The target is Plasmid stabilization protein from Pseudomonadota: MPSYRIEIAKQAQKQLRRLPVRVQENIAEKIAILGINPVNPGLDIKRLVNNPLGEFRLRVGNYRVIFNRDDTIRIIQIILIGHRKLIYK

The starting nanobody, numbered sequentially along its chain, is: EVQLLESGGGEVQPGGSLRLSCAASGFTFSDYGMHWYRQAPGKQREWVSTIFDAGSTRYAESVKGRFTISRDNAKNTLYLQMSSLRAEDTAVYYCARIGEFDLIPDVWGQGTLVTVKP

Backbone model:
Amino acid sequence: MPSYRIEIAKQAQKQLRRLPVRVQENIAEKIAILGINPVNPGLDIKRLVNNPLGEFRLRVGNYRVIFNRDDTIRIIQIILIGHRKLIYK
Amino acid sequence: EVQLLESGGGEVQPGGSLRLSCAASGFTFSDYGMHWYRQAPGKQREWVSTIFDAGSTRYAESVKGRFTISRDNAKNTLYLQMSSLRAEDTAVYYCARIGEFDLIPDVWGQGTLVTVKP
């Protein structure tokens, strides 16, 4: 399966930089795996329905990575990164 | 000081159109995703639409095909073009900034009233 190109939105970059370094490394590792194979069974992904933030959520510990995926041009857009309790209200 | 200021509300007949604006100041507007929310009398505030810093958009099901969110980063302004307005669209409309840390809105405007007359 061809890999996907990862694009990280400016807001997501700022959100990531504020996290502890160990958390940044864990999230970056999962995002890299996501780009190689977005259906990797080791990834905890759920589709979001009627959600203001995005199409998919990748769980990394207590954090969520919100992303969109375009299978036609094989791009994954990382939209937002935040703590699980406050992702959507 | 971070501020959001909505404008463009008013009275309109069913089937009519309005364009709302939200002027942003005190932060780098182009770095943030933005929402529109609305609150009808006696109801909880509800999500209407989102535009992300990269320009992609999302809409609540109740407004799809009728409302269009947009932004002009050079003018630090968020827009909501509303068309085919219905009585149930009557509400105070708020713009909000997607939060830096916890993804909930961290800055809100004061709101602008839209009234769709019967």
């Amino acid at each position: 399966m061809p890999s996907y190109r990862i694009e990280i939105a400016k807001q997501a970059q700022k959100q990531l930089r504020r996290l502890p370094v160990r958390v940044q490394e864990n999230i970056a590792e999962k995002i890299a795996i996501l780009g190689i194979n977005p259906v990797n069974p080791g990834l905890d992904i759920k589709r979001l329905v009627n959600n203001p933030l995005g199409e998919f959520r990748l769980r990394v510990g207590n954090y969520r990575v919100i992303f969109n995926r375009d299978d036609t041009i094989r791009i994954i857009q990382i939209i937002l990164i935040g703590h699980r309790k406050l992702i959507y209200k | 000081e971070v501020q959001l200021l909505e404008s463009g509300g008013g009275e309109v007949q069913p089937g009519g159109s309005l364009r709302l604006s939200c002027a942003a100041s005190g932060f780098t507007f182009s770095d943030y995703g933005m929402h529109w929310y609305r609150q009808a009398p006696g109801k909880q505030r509800e999500w209407v639409s989102t535009i992300f810093d990269a320009g992609s958009t999302r809409y609540a099901e109740s407004v799809k095909g009728r409302f269009t969110i947009s932004r002009d980063n050079a003018k630090n302004t968020l827009y909501l073009q509303m068309s085919s307005l219905r009585a149930e669209d009557t509400a105070v409309y708020y713009c909000a900034r997607i939060g830096e840390f916890d993804l909930i809105p961290d800055v809100w405007g004061q709101g602008t009233l839209v009234t769709v007359k019967p």

All structures, and all judgments of whether a change helps, harms or preserves binding, are computed rather than measured.

What does Arg58Asn do in the nanobody's CDR2? Arg58 hydrogen-bonds to the backbone of target Asn51 and Gly54 and rests against Gly54. The variant ranks lower, so the starting design remains the template, the best design so far and the basis of the next step. No reliable pose emerges; asparagine may be too short to span this target loop.

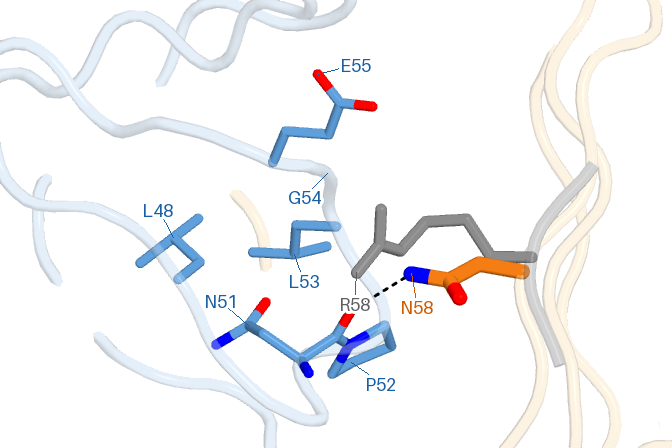
Arg58Asn, with the old side chain gray, the new one orange, and target residues, including Asn51 and Gly54, blue. Here and below, any dashes link polar atoms that lie close in one sampled model; the text goes by what most predictions agree on, which may be fewer bonds.

How does Arg58Leu fare? Replacing the same arginine, with its bonds to the target backbone, is predicted to diminish binding. The binder's placement is uncertain, but a leucine side chain cannot donate hydrogen bonds, which plausibly explains the loss.

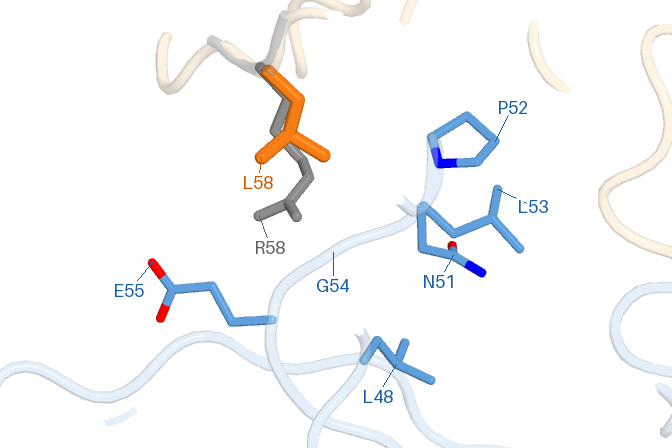
Arg58Leu beside target Asn51, Pro52 and Gly54.

What about Ile98Tyr in CDR3? Ile98 lies against target Gln11 and Leu80, and its backbone hydrogen-bonds to Gln11. Tyrosine ranks lower. The complex cannot be modelled with confidence, perhaps because the ring is too bulky for this space.

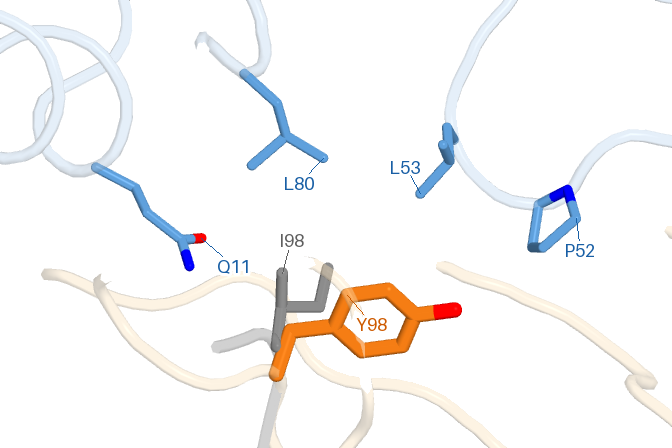
Ile98Tyr near target Gln11, Leu53 and Leu80.

What follows from Leu103Gly in CDR3? Leu103 sits against target Leu53, Leu80, Ile81, Gly82 and Ile87. Predicted binding is about the same, and the template stays. Glycine only grazes Leu53 and Leu80, and binder Gly99 loses its backbone bond to target Gln15. Binder Ile98 now meets Leu53, which may partly compensate.

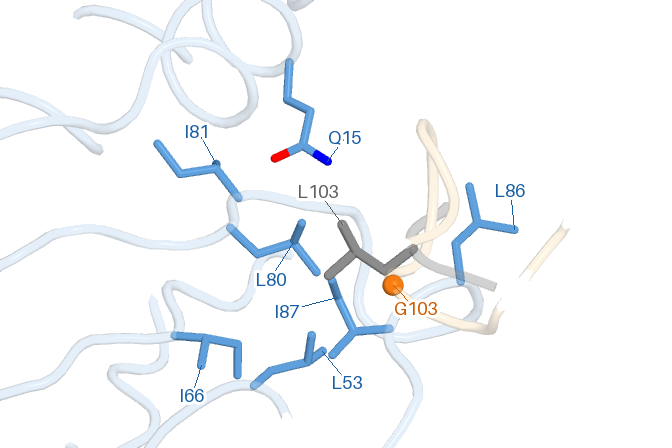
Leu103Gly among target Leu53, Leu80, Ile81 and Ile87.

How does CDR3 respond to Gly99Asn? The glycine backbone hydrogen-bonds to Gln11 and Gln15 on a target helix. This variant ranks far lower. It has no dependable pose, and one inference is that the loop needs glycine's small size or backbone freedom.

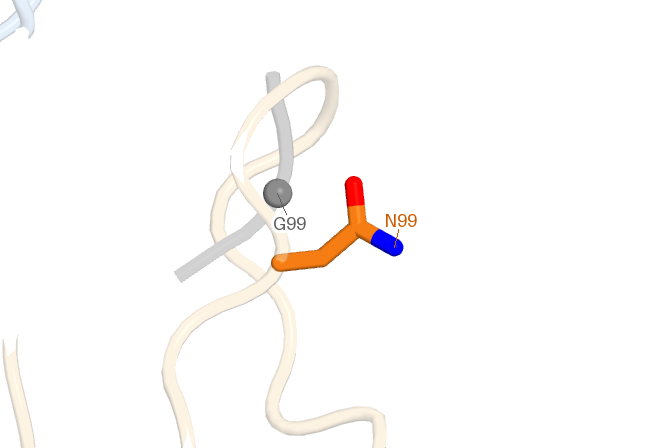
Gly99Asn, with no target residue close enough to be drawn.

What does Ser56Gln do in CDR2? Ser56 only brushes target Asn68. The ranking holds about level, so the change is not kept. Glutamine hydrogen-bonds to target Gln77, while binder Tyr32 gains contact with target Gln11 and binder Leu103 with target Ile66. The new bond may merely replace bonds to water.

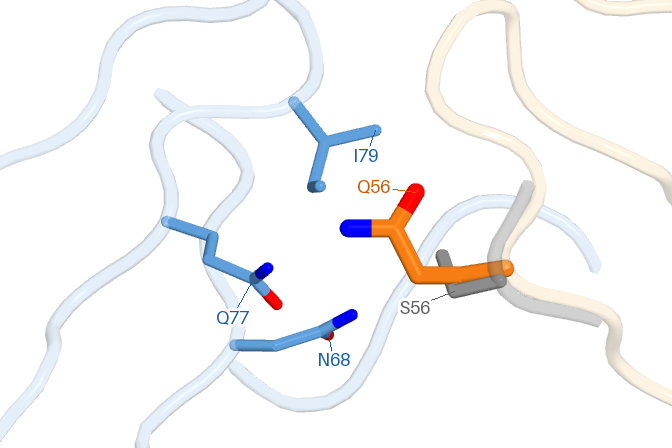
Ser56Gln near target Asn68, Gln77 and Ile79.

And Phe52Trp, also in CDR2? The phenylalanine ring lies against target Leu53 and Ile79. Tryptophan is predicted to diminish binding sharply. No trustworthy arrangement emerges, but this hydrophobic patch may lack room for the larger ring.

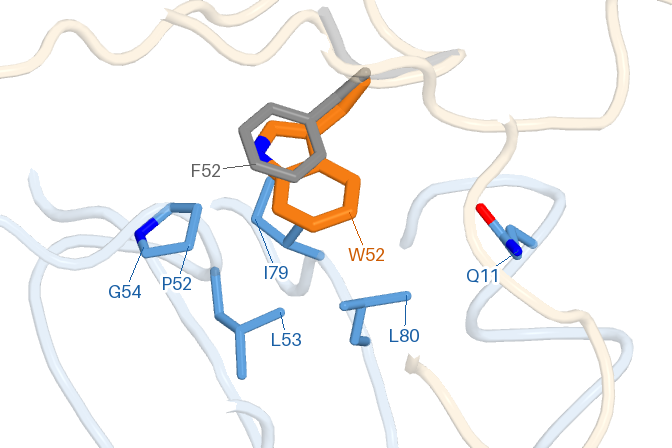
Phe52Trp beside target Leu53, Ile79 and Leu80.

Where does Phe101Leu rank? In CDR3, Phe101 leans on target Arg18. The variant roughly ties with the template and is set aside. Leu101 forms a backbone-to-backbone hydrogen bond with target His83, which may offset the lost ring contact.

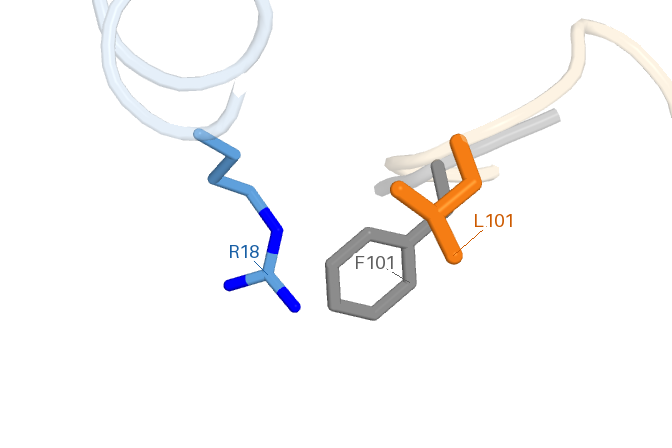
Phe101Leu beside target Arg18.

What comes of Glu100Asp in CDR3? Glu100 forms a salt bridge with target Arg18. The change is predicted to boost binding greatly, and this variant becomes the template. In its model, Asp100 hydrogen-bonds to target Gln11 instead. Aspartate keeps the negative charge on a shorter side chain, which may fit more snugly against the helix.

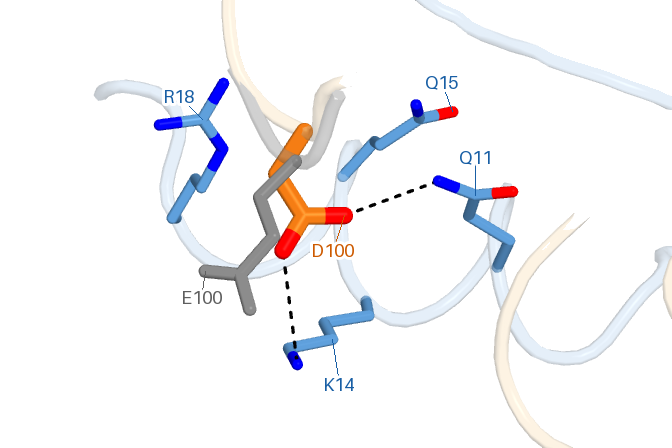
Glu100Asp with target Gln11, Lys14, Gln15 and Arg18.

How does Phe101Ser do on this template? It removes the ring that meets target Arg18. Predicted binding is essentially unchanged, and phenylalanine stays. Like leucine, serine bonds through its backbone to target His83, suggesting that the side chain matters little. Binder Asp100 loses its bond to target Gln11, so that bond alone probably does not explain the previous step.

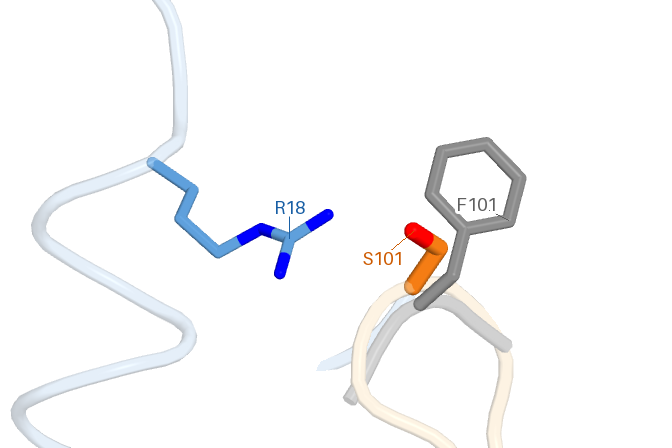
Phe101Ser next to target Arg18.

What is the effect of Asp53Ser in CDR2? Asp53 hydrogen-bonds to the backbone of target Lys10. Serine ranks far lower. Its pose is unresolved, though a carboxylate probably suits the backbone at the start of this helix better than a short, neutral hydroxyl does.

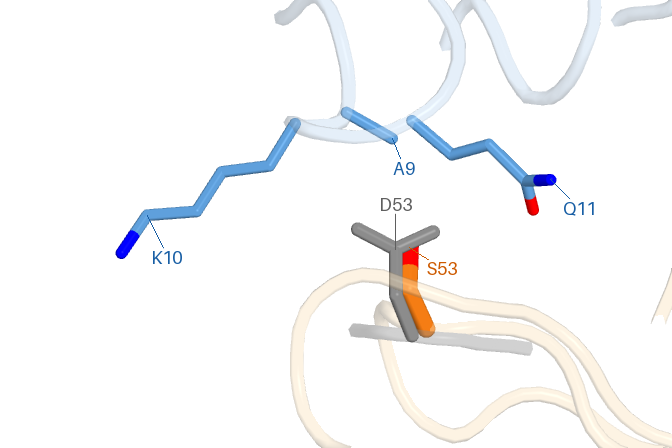
Asp53Ser near target Ala9, Lys10 and Gln11.

What happens with Arg58Lys? Arg58 still lies against target Gly54 and bonds to the backbone there and at Asn51. The variant ranks far below the template. Lysine keeps those contacts, while binder His35 meets target Pro52 and binder Asp100 loses its bond to target Gln11. The contacts do not readily explain so large a drop; arginine's flat, branched tip may offer better bonding geometry.

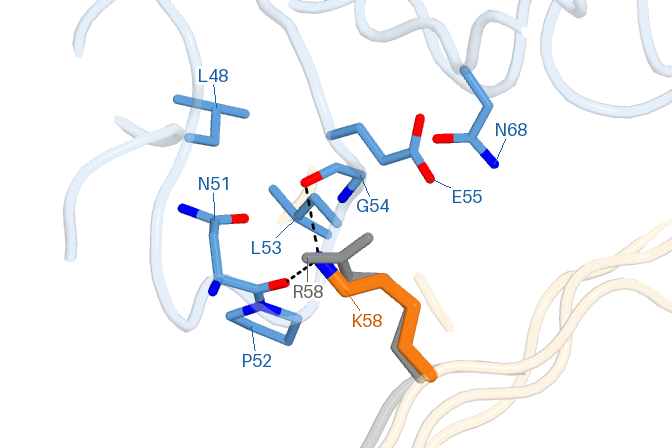
Arg58Lys alongside target Asn51, Pro52 and Gly54.

How does Arg58Asn fare with Asp100 in place? It replaces the same arginine at target Asn51 and Gly54. Here it is predicted to diminish binding greatly. Asparagine bonds only to the Asn51 backbone, and binder Asp100 loses its bond to target Gln11. Together, the variants suggest that arginine's reach and shape both matter.

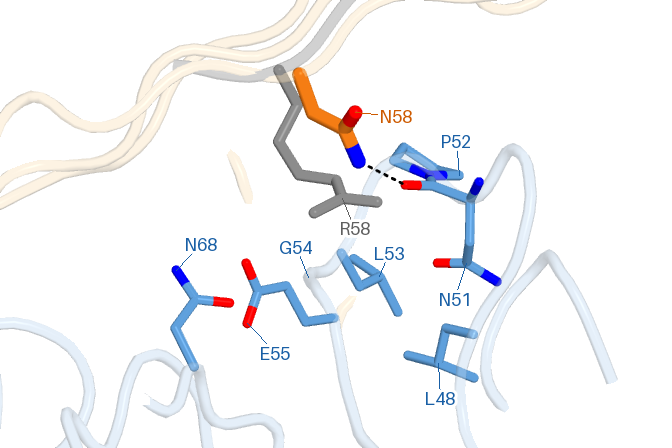
Arg58Asn with target Asn51, Gly54 and Asn68.

What does Ala54Asn do in CDR2? Ala54 has no consistent contact with the target. The variant ranks higher and becomes the template. Asn54 only skims target Gln77 and Ile79, but binder Asp53 now nestles against target Ala9 and Lys10, and the backbone of binder Asp102 bonds to target Arg64. The benefit may be indirect, through the seating of the loops.

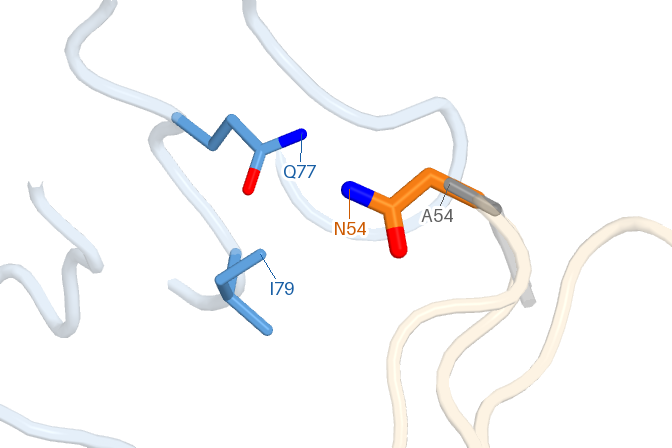
Ala54Asn near target Gln77 and Ile79.

What about Ile104Ser in CDR3? Ile104 makes only glancing contact with target Lys85. Serine is predicted to boost binding and is carried forward. Its contact with Lys85 is also faint, while binder Asp100 gains a hydrogen bond to target Gln15. A small polar residue here may let the loop settle better.

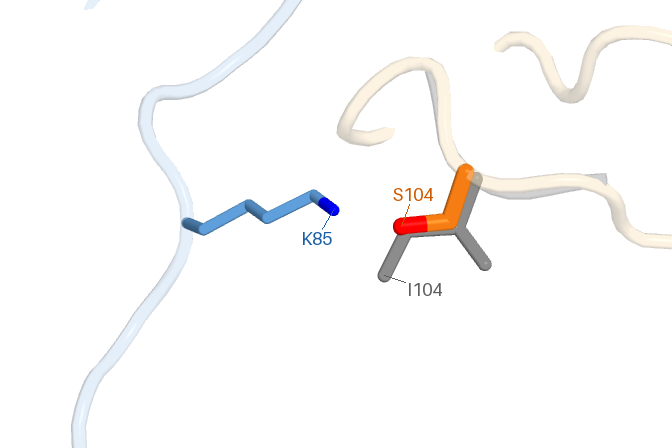
Ile104Ser beside target Lys85.

Where does Gly99Tyr land? In this template, Gly99 lightly brushes target Gln11 and Gln15. Tyrosine ranks far lower. It touches target Lys89 and bonds through its backbone to Gln11, and other contacts appear elsewhere. However, binder Gly33 and Asp100 lose their bonds to Gln11, and binder Asp53 no longer rests against target Lys10. Accommodating the ring seems to disturb the fit along the helix.

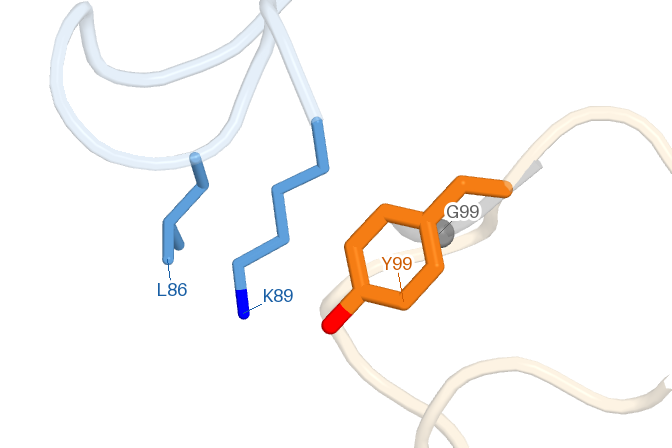
Gly99Tyr with target Leu86 and Lys89.

How does Leu103Ile compare? Leu103 now contacts target Leu53, Ile66, Leu80 and Gly82. The change is predicted to diminish binding steeply. Of these partners, isoleucine keeps only Leu53. Despite some gains elsewhere, binder Asp100 loses its hold on target Gln15, and binder Phe101 loses its backbone bond to target His83. Since glycine is tolerated on the earlier template, distortion from branching near the backbone is a likelier cause than lost hydrophobic contact alone.

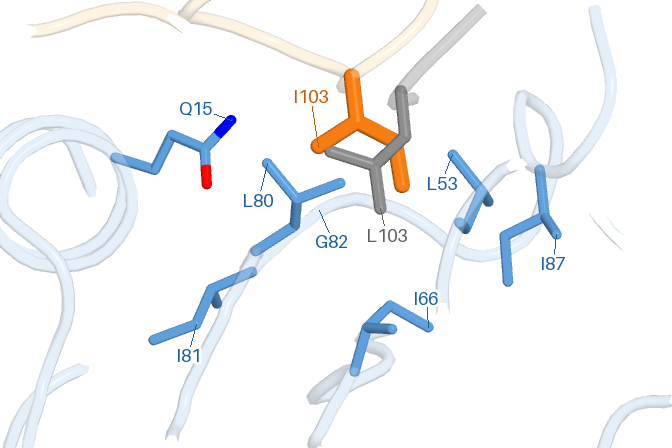
Leu103Ile among target Leu53, Ile66, Leu80 and Gly82.

What does Gly99Glu do? It replaces the glycine that skims target Gln11 and Gln15. The variant ranks far lower, and the template stands. No convincing pose is found. With asparagine and tyrosine faring similarly, the trouble is probably the presence of a side chain more than its charge.

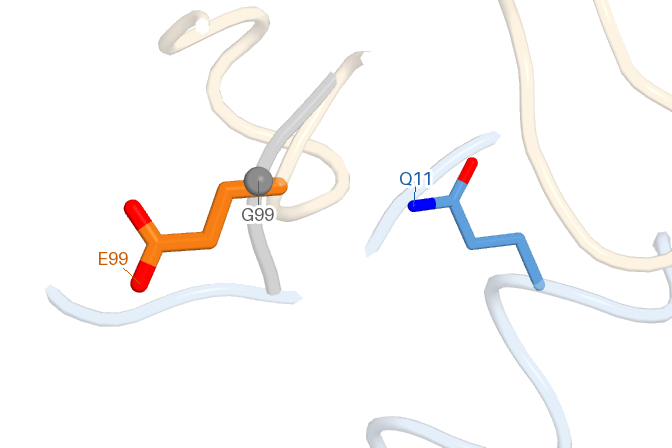
Gly99Glu laid onto the earlier design's pose, near target Gln11.

Which design ranks highest overall? It carries Ala54Asn, Glu100Asp and Ile104Ser, ranks far above the start, and has a confidently predicted interface. Its sequence is: EVQLLESGGGEVQPGGSLRLSCAASGFTFSDYGMHWYRQAPGKQREWVSTIFDNGSTRYAESVKGRFTISRDNAKNTLYLQMSSLRAEDTAVYYCARIGDFDLSPDVWGQGTLVTVKP

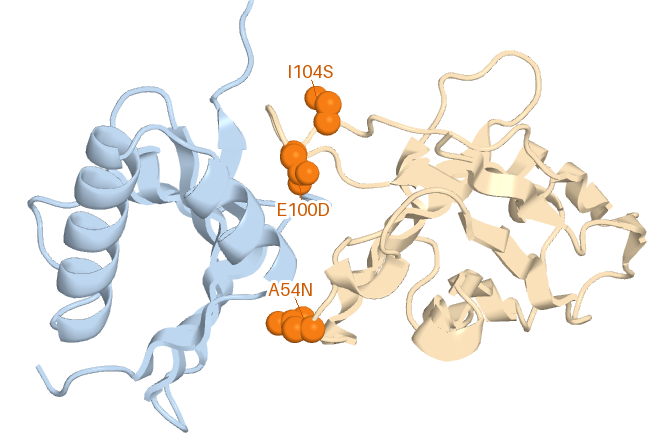
The whole final complex, with the target pale blue, the binder pale orange, and side chains that differ from the start as orange spheres.

What does this target want from a binder? Along the target helix from Lys10 to Arg18, the predictions favor short acidic side chains. Binder Asp53 bonds to the Lys10 backbone, while binder Asp100, in the final model, bonds to Gln11 and Gln15 and forms a salt bridge with Arg18. At the target loop from Asn51 to Gly54, they favor arginine at binder position 58. Binder Tyr32 and Gly33 also engage the helix, and Trp47 and Thr50 the loop, though no step tests them.

Over the hydrophobic patch of target Leu53, Ile66, Ile79 and Leu80, the models place binder Phe52, Ile98 and Leu103. At the margins, they favor the polar Asn54 and Ser104, and are indifferent to the changes tried at binder positions 56 and 101. They advise against larger rings at binder positions 52 and 98, serine at 53, isoleucine at 103, adding a side chain at Gly99, and replacing Arg58, even with lysine.